# Side-chain chemistry at an antibody interface with a bacterial toxin 50 domain

The site considered here, on a bacterial toxin 50 domain-containing protein, posed a problem of mixed chemistry. Its helical surface set leucines beside glutamine, lysine and acidic residues, with further nonpolar groups in the adjoining loops and strand. A binder had to cover the hydrocarbon while still providing partners for the polar groups. All structures and binding effects described below were predicted by computation, and none was measured experimentally.

Target sequence: MDRKGGETVVGHALQKHAGRNPDIWGKVKGGPDQINQMALKHLQEILDAPGEFHRVKNPRGIEFLEKKLSDGRGVRLNLDGTFKGFIDQ

Starting antibody Fv: VH: QVQLQESGGGLVNLGGSMTLSCVASGFWFMYSPMSWVRQTPEKTLELVAAIDPYNDDTYYPDTLKGRVTISRDNAKKTLYLQMSSLNFEDTALYYCARLKLAEESLSYWGQGTTVTVSS VL: DIELTQSPPSLPVSLGDQVSISCRSSQSLLNSDGDNLLHWYLQKPGQSPKLVIYKASNRASGVPDRFSGSGSGTDFTLKISRVAAEDLGLYFCSQSLQYPFTFGSGTKLEIK

Backbone model:
């Protein structure tokens, strides 16, 4: 990921999800570096938390790995482990 | 469970070069900030290098800049440390460590690999 | 670089003693969230360092409640209320406020 003065992919994803669901993600504040750090923290917490990733398929047949926590935070990864997005359903 | 296994240490001549490796398992390596920390014979702990997972930004102490390089291979889940122009002060036990962002601390350490610089 | 001054360098003790270890930082370790980014590690003989206290006062998982940390800004203390045999070894404070992360010089907790 490149963050030469801008948001990372994970940082951008957090900003979108926290804008819609601040009760789940908290409010994001600060510049791109602060948002990127908050996003990495959320990602690492979800990845480290107890529970398993589950292989899921979207309506178009594309497969992902998903993990959801009881606090409403979750993550979707591509099958190669790369970050796809946050989930908060 | 998190496991970190360092290797590549040993005896090296003054002025020489070497590369240390750290194989990781039990966590998503691609998205983990990682560091090399060394412990001198006097038991002093020193950060040698760190790498950010997002953009592979690297951090080095000023005293080591120019002669150490941290890198990672996400496919092999392996962290590397390349050192050159080795001197006697580089003799140490080298640890690979993972930063846990909830604690904002180096919470997982490997067993270390020993580097001994001799003339 | 942030310097950490740790004292004392050696603590000879009897089991059951109460002990304190001091760590002083060359600058404040408070971050913008109000957390003190000062941590304590124990290295038992032949082992790698293990986290005992993070963010000045929080016990790491599995650490008994006889360990406590206190302090803010530049002055921090690790306290062990009743030293047990498994507590012996080398203690380090460390800061993660900014790179490079730095460590205190160590305090060896050992039997008299």
């Amino acid at each position: 990921m490149d963050r030469k003065g801008g948001e990372t992919v994970v940082g951008h994803a957090l900003q979108k999800h926290a804008g819609r669901n601040p009760d789940i993600w908290g409010k994001v504040k600060g510049g791109p570096d602060q948002i990127n750090q908050m996003a990495l923290k959320h990602l690492q917490e979800i990845l480290d938390a107890p529970g398993e990733f589950h292989r899921v398929k979207n309506p178009r047949g594309i497969e992902f790995l998903e993990k959801k926590l009881s606090d409403g935070r979750g993550v979707r990864l591509n099958l190669d482990g790369t970050f796809k997005g946050f989930i908060d359903q | 469970q998190v496991q970190l296994q360092e290797s590549g240490g040993g005896l090296v001549n003054l002025g020489g070069s070497m590369t240390l490796s750290c194989v990781a398992s039990g966590f998503w390596f691609m998205y983990s900030p990682m560091s090399w920390v060394r412990q001198t014979p006097e038991k002093t702990l020193e950060l040698v290098a760190a790498i950010d997972p997002y953009n592979d930004d690297t951090y080095y102490p000023d005293t080591l800049k120019g002669r150490v390089t941290i890198s990672r291979d996400n496919a092999k889940k392996t962290l590397y440390l390349q050192m050159s122009s080795l001197n006697f002060e580089d003799t140490a036990l080298y640890y690979c460590a993972r930063l846990k962002l909830a604690e904002e601390s180096l919470s997982y350490w490997g067993q270390g690999t020993t580097v001994t610089v001799s003339s | 670089d942030i310097e950490l001054t740790q004292s004392p360098p050696s603590l000879p003790v009897s089991l059951g003693d109460q002990v304190s270890i001091s760590c002083r930082s060359s600058q404040s370790l408070l971050n913008s969230d109000g957390d003190n980014l000062l941590h304590w590690y124990l290295q038992k003989p032949g082992q790698s360092p293990k986290l005992v206290i993070y963010k000045a006062s929080n016990r790491a998982s599995g650490v008994p409640d006889r360990f406590s940390g206190s302090g803010s800004g530049t002055d921090f203390t690790l306290k062990i209320s009743r030293v047990a045999a498994e507590d012996l070894g080398l203690y380090f404070c460390s800061q993660s406020l900014q790179y490079p992360f730095t460590f205190g010089s160590g305090t060896k907790l050992e039997i008299k």

Binder residues are marked HC (heavy chain) or LC (light chain), and unmarked residues belong to the target. Numbering runs sequentially along each chain, without an antibody-specific scheme. Each variant was built from, and compared with, the current lead, initially the starting Fv.

## 1. HC Y31F and HC P33L

In CDR-H1, HC Tyr31 lay against Met1, Leu43, Thr82 and Phe83 and hydrogen-bonded to the Phe83 backbone, while HC Pro33 touched Leu40. Predicted affinity after Y31F and P33L stood below that of the current lead. The variant could not be placed reliably on the target. Losing the hydroxyl or the proline's rigidity might have been responsible, but the effects could not be separated.

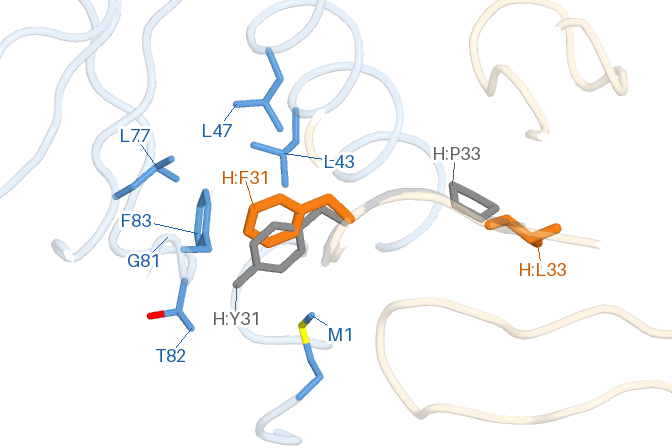
HC Y31F and P33L near Met1, Leu43, Thr82 and Phe83, with old side chains in gray, new ones in orange and target residues in blue. These views use one predicted model apiece and draw its polar contacts as dashes; some don't hold up in repeat predictions, and the text doesn't count them.

## 2. HC R98G

HC Arg98, in CDR-H3, rested against Gln44 and formed a salt bridge with Asp48. Applied to the current lead, R98G was predicted to disfavor binding strongly. No dependable binding geometry emerged. Glycine offers neither charge nor side-chain surface, and it probably also loosened the loop.

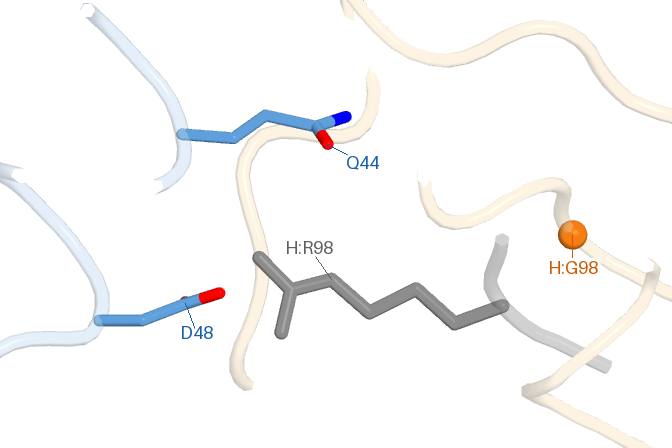
HC R98G beside Gln44 and Asp48.

## 3. HC L99N and HC L101N

Both CDR-H3 leucines hydrogen-bonded to Gln44 through their backbones, and HC Leu101 also covered Leu40, Lys41 and Gln44. Together, L99N and L101N were expected to weaken the complex greatly. The modelled arrangement was too uncertain to assign contacts. A polar amide is a poor substitute for leucine against hydrocarbon, although neither mutation could be blamed individually.

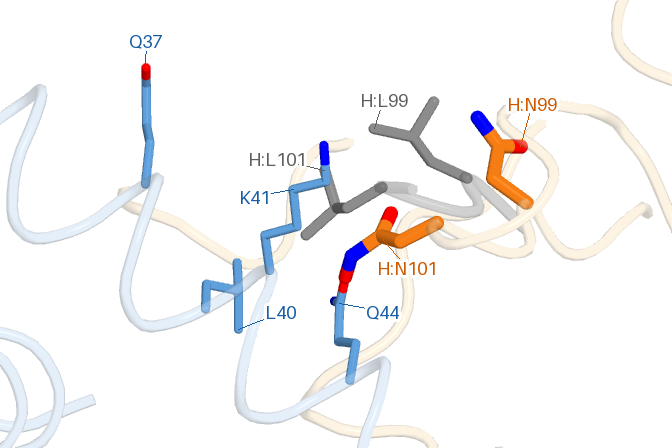
HC L99N and L101N with Gln37, Leu40, Lys41 and Gln44.

## 4. HC L99M

HC Leu99 engaged the target only through its backbone hydrogen bond to Gln44. For L99M, the predicted result was essentially unaffected binding. Methionine kept that bond, although HC Pro33 lost contact with Leu40. An interaction made by the main chain could apparently survive an exchange of nonpolar side chains.

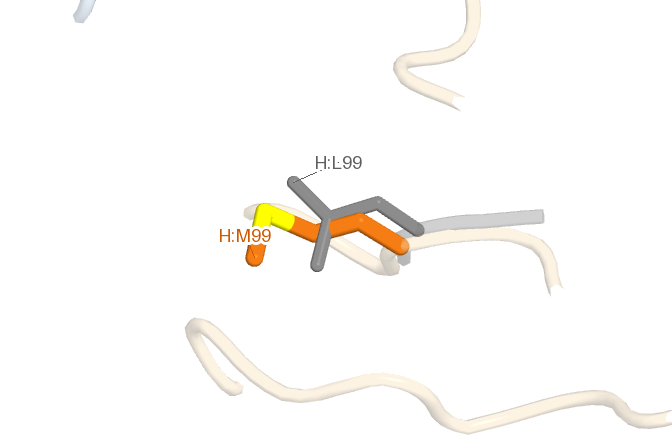
HC L99M, with no target residue close enough to be drawn.

## 5. HC Y31P

This mutation removed the aromatic ring that met Met1, Leu43, Thr82 and Phe83, along with the hydrogen bond to the Phe83 backbone. With Y31P present, the binder's modelled hold on the target stayed about the same. Proline settled against Leu43, Gln44 and Leu47, and HC Ser32 gained a hydrogen bond to Gln44, while HC Pro33 left Leu40. The new helical contacts plausibly offset the losses, and the lead was kept.

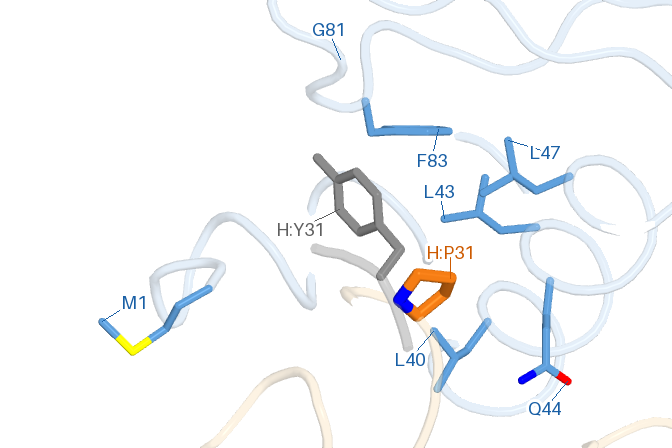
HC Y31P among Leu43, Gln44, Leu47 and Phe83.

## 6. HC D57T and HC L99I

HC Asp57, in CDR-H2, only grazed Arg3, and HC Leu99 supplied its backbone bond to Gln44. With D57T and L99I, the binder was expected to bind about as before. Threonine found no stable contact, and isoleucine preserved the bond. Neither original side chain seemed essential.

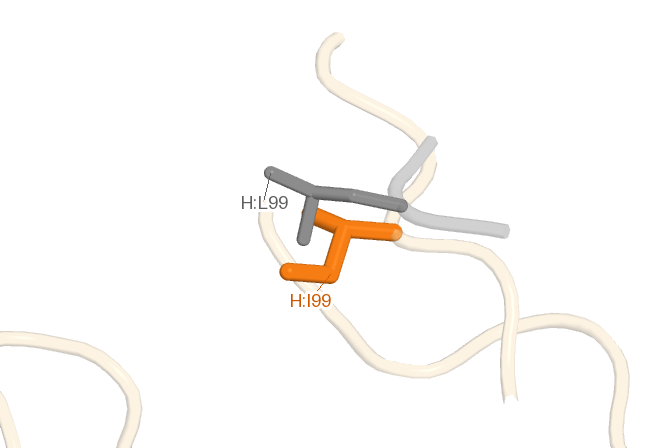
HC L99I, with no target residue near enough to appear.

## 7. HC R98F

Phenylalanine replaced the arginine that lay against Gln44 and paired with Asp48. Computed affinity after R98F fell below that of the current lead. The ring retained the Gln44 contact, but the salt bridge disappeared, as did the contact of HC Pro33 with Leu40. Bulk apparently supplied only part of what arginine had provided.

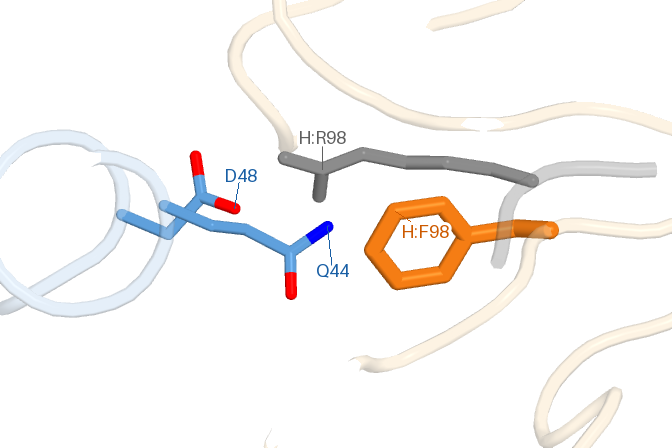
HC R98F beside Gln44 and Asp48.

## 8. HC N55G and HC A102S

HC Asn55, in CDR-H2, touched Arg3, and HC Ala102, in CDR-H3, touched Glu45. Applied together, N55G and A102S were predicted to favor binding, and this variant became the current lead. Serine remained against Glu45, whereas glycine made no lasting contact. HC Pro33 also lost Leu40, and HC Tyr54 lost Val10 and Leu40, so the contacts did not explain the gain. Either glycine's backbone freedom or serine's polarity beside an acid might have helped.

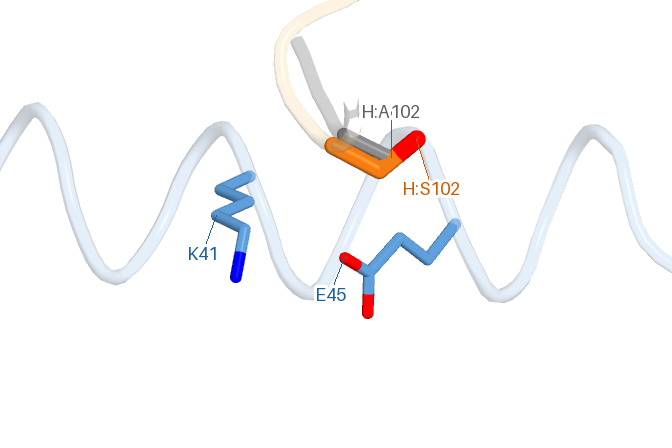
HC A102S near Lys41 and Glu45.

## 9. HC D56Y and HC L101A

HC Asp56, in CDR-H2, had no persistent target contact, whereas HC Leu101 covered Leu40, Lys41 and Gln44. The combination of D56Y and L101A was expected to weaken the complex. Tyrosine merely brushed Arg3. Alanine kept Leu40, Lys41 and the backbone bond to Gln44, but no longer packed against that glutamine, and HC Leu99 lost its own bond to it. New contacts of HC Pro33 with Leu40 and HC Ser102 with Lys41 did not compensate. Poorer engagement of Gln44 was a plausible cause, though neither mutation was tested alone.

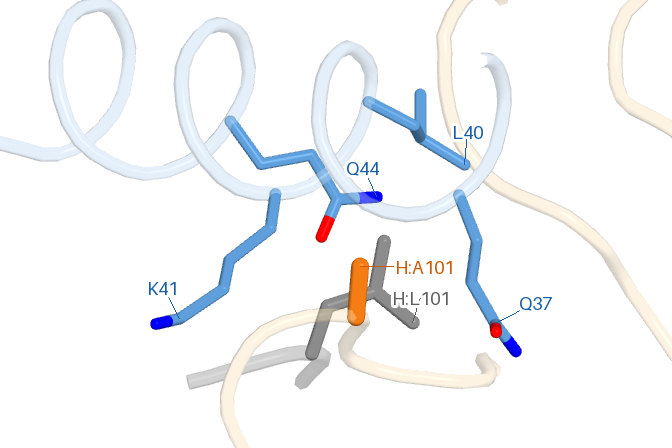
HC L101A with Gln37, Leu40, Lys41 and Gln44.

## 10. HC Y31W

In the current lead, HC Tyr31 contacted Leu43 and Leu47 and hydrogen-bonded to the backbones of Gly81 and Phe83. The predicted result of Y31W was greatly improved binding, and the mutation was carried forward. Tryptophan kept both leucines and the Gly81 bond, gave up the Phe83 bond, and packed against Val10, Thr82 and Phe83. HC Met30 gained Gly81 and Thr82, and HC Pro33 met Leu40, while HC Tyr54 left Met1. The larger indole probably filled this nonpolar patch more completely while still offering a hydrogen-bond donor.

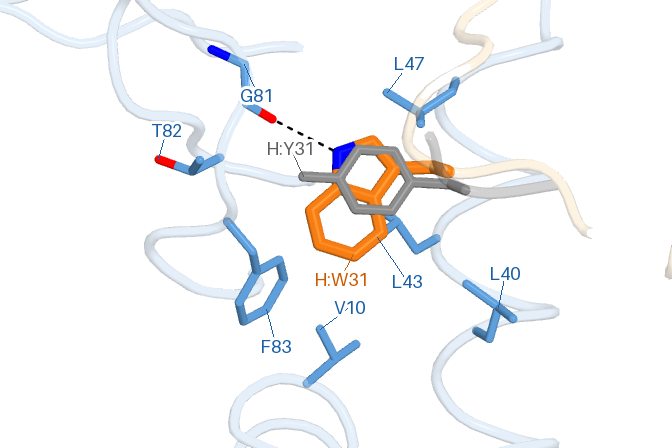
HC Y31W among Val10, Leu43, Leu47, Gly81, Thr82 and Phe83.

## 11. HC R98K

HC Arg98, whose contact at this stage was the salt bridge to Asp48, was exchanged for lysine. With R98K present, the modelled hold on the target loosened. Lysine still formed the bridge, so the contacts alone did not account for the decline. Arginine's longer reach and broad guanidinium group may have suited the carboxylate better.

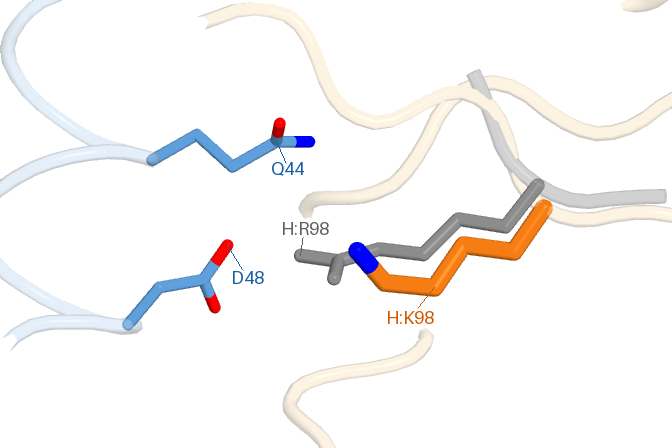
HC R98K beside Gln44 and Asp48.

## 12. HC Y54F

HC Tyr54, in CDR-H2, lay against Thr8. With Y54F, the binder was expected to bind less avidly. Phenylalanine contacted Met1 instead, as did HC Trp31, and HC Asp56 gained a hydrogen bond to the Met1 backbone. These additions left the loss unexplained, although the hydroxyl may have suited a partly exposed position near threonine.

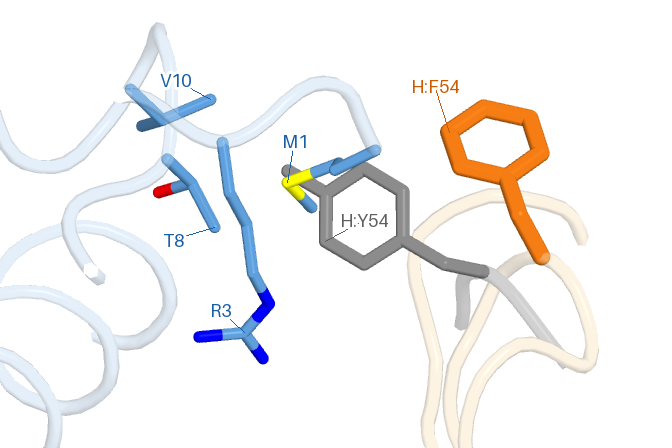
HC Y54F near Met1, Arg3, Thr8 and Val10.

## 13. HC W31E and HC S102Y

HC Trp31 covered Val10, Leu43, Leu47, Thr82 and Phe83 and bonded to the Gly81 backbone, while HC Ser102 adjoined Glu45. Predicted affinity after W31E and S102Y stood far below that of the current lead. No trustworthy model of the complex was obtained. Burying a carboxylate among nonpolar residues would be costly, but crowding by the new tyrosine could also have contributed.

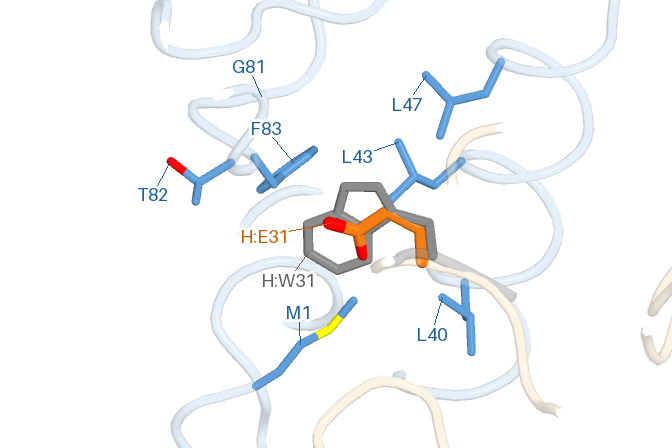
HC W31E with Leu43, Leu47, Gly81, Thr82 and Phe83.

## 14. HC D57N

HC Asp57 now rested against Asp2 and Arg3. Applied to the current lead, D57N was computed to be roughly binding-neutral and was not retained. Asparagine kept only a glancing contact with Arg3, suggesting that negative charge here contributed little overall.

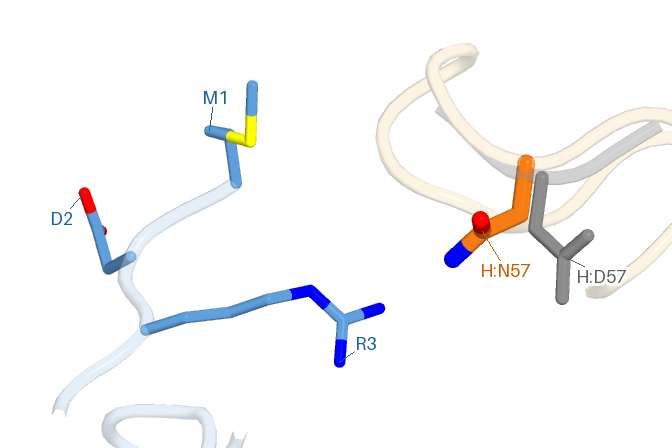
HC D57N near Met1, Asp2 and Arg3.

## 15. HC K100T and LC D35N

HC Lys100, in CDR-H3, lightly touched Gln44 and Asp48, and LC Asp35, in CDR-L1, had no steady partner on the target. Together, K100T and D35N were expected to strengthen the complex, and both entered the current lead. Threonine remained marginal and asparagine stayed out of contact. However, HC Arg98 regained its packing against Gln44, and LC Lys55 no longer sat close to the like-charged Lys41. The benefit was therefore probably indirect and could not be assigned to either mutation.

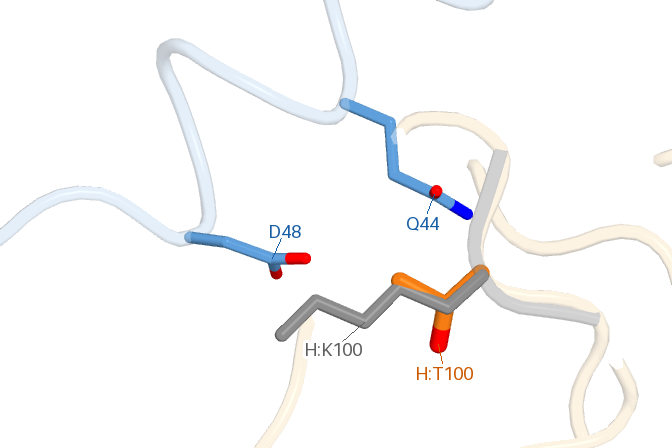
HC K100T beside Gln44 and Asp48.

## 16. HC D57V

In the updated lead, HC Asp57 touched Met1. The predicted result of D57V was little change in binding, and aspartate was kept. Valine made no stable contact. As with threonine and asparagine, this suggested a tolerant position at the edge of the interface.

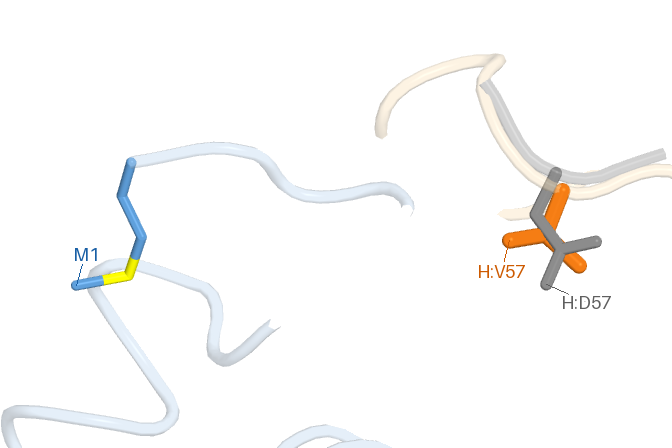
HC D57V near Met1.

## 17. HC Y54R and HC T100Y

HC Tyr54 skimmed Arg3, Thr8 and Val10, and HC Thr100 skimmed Gln44 and Asp48. With Y54R and T100Y present, the modelled hold on the target slackened. Arginine found no steady partner. The new tyrosine lay against Gln44 and Asp48, and HC Ser102 hydrogen-bonded to Glu45, but HC Arg98 lost its Gln44 contact. Repulsion from Arg3 or competition for Gln44 might have been responsible.

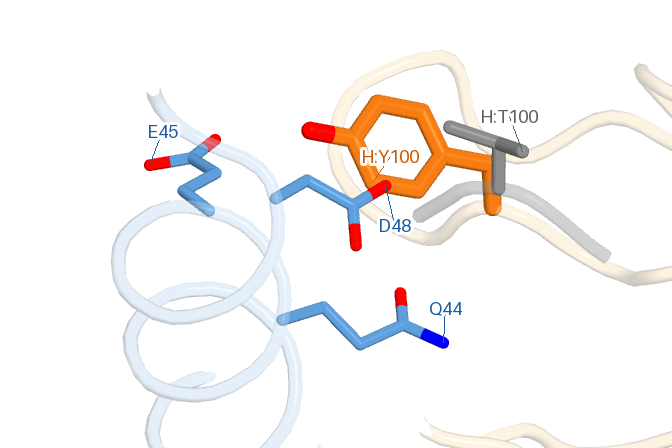
HC T100Y with Gln44, Glu45 and Asp48.

## 18. HC W31Y

This mutation restored tyrosine where tryptophan had spanned Val10, Leu43, Leu47, Thr82 and Phe83 and bonded to Gly81. With W31Y, the binder was expected to bind far less avidly. Tyrosine kept the leucines, hydrogen-bonded to the Gly81 and Phe83 backbones, and bonded to Gln44 through its own backbone. Packing against Val10, Thr82 and Phe83 vanished, however, as did the contacts of HC Met30 with Gly81 and Thr82 and of HC Pro33 with Leu40. Extra hydrogen bonds apparently could not replace nonpolar coverage.

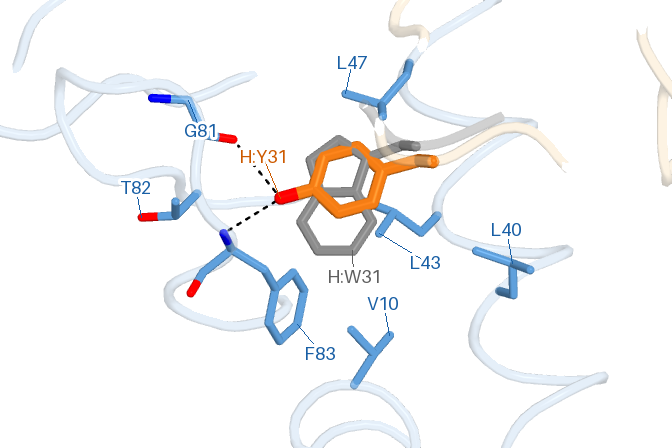
HC W31Y among Val10, Leu43, Leu47, Gly81, Thr82 and Phe83.

## The resulting design and the preferences of the site

The best design was variant 15, carrying HC Y31W, N55G, K100T and A102S together with LC D35N. It was predicted to bind far better than the starting Fv, through a confidently modelled interface.

Final sequence: VH: QVQLQESGGGLVNLGGSMTLSCVASGFWFMWSPMSWVRQTPEKTLELVAAIDPYGDDTYYPDTLKGRVTISRDNAKKTLYLQMSSLNFEDTALYYCARLTLSEESLSYWGQGTTVTVSS VL: DIELTQSPPSLPVSLGDQVSISCRSSQSLLNSDGNNLLHWYLQKPGQSPKLVIYKASNRASGVPDRFSGSGSGTDFTLKISRVAAEDLGLYFCSQSLQYPFTFGSGTKLEIK

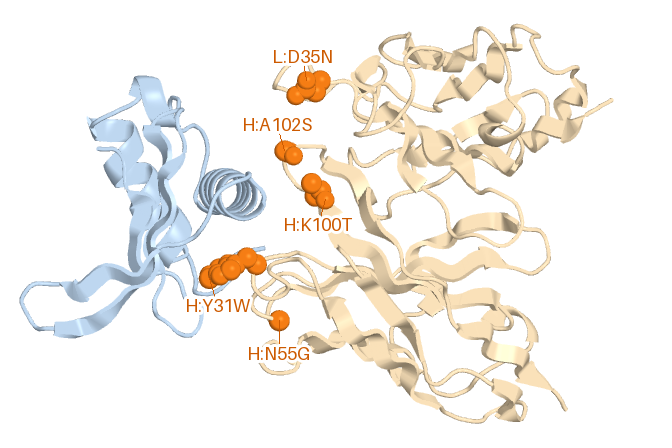
The whole final complex, with the target in pale blue, the binder in pale orange and side chains differing from the start as orange spheres.

The predictions favored broad nonpolar coverage by CDR-H1, above all tryptophan at HC 31, spanning Val10, Leu43, Leu47, Thr82 and Phe83 and bonding to the Gly81 backbone. HC Trp28, against Leu47, Phe53 and Leu77, and HC Met30, against Gly81 and Thr82, extended this surface, and HC Pro33 and HC Pro53 met Leu40. None of those four was varied alone.

In CDR-H3, the predictions favored arginine at HC 98 for Asp48, with backbone hydrogen bonds from HC 99 and HC 101 to Gln44. HC 99 accepted several nonpolar side chains, while paired mutations tentatively supported leucine at HC 101 and a small residue at HC 102. In CDR-H2, tyrosine was preferred at HC 54, HC Asp56 paired with Arg3 in the final model, and HC 57 was permissive.

The predictions argued against exchanging HC Trp31 for a smaller or charged residue, replacing HC Arg98 even with lysine, removing the HC Tyr54 hydroxyl, or making both CDR-H3 leucines polar.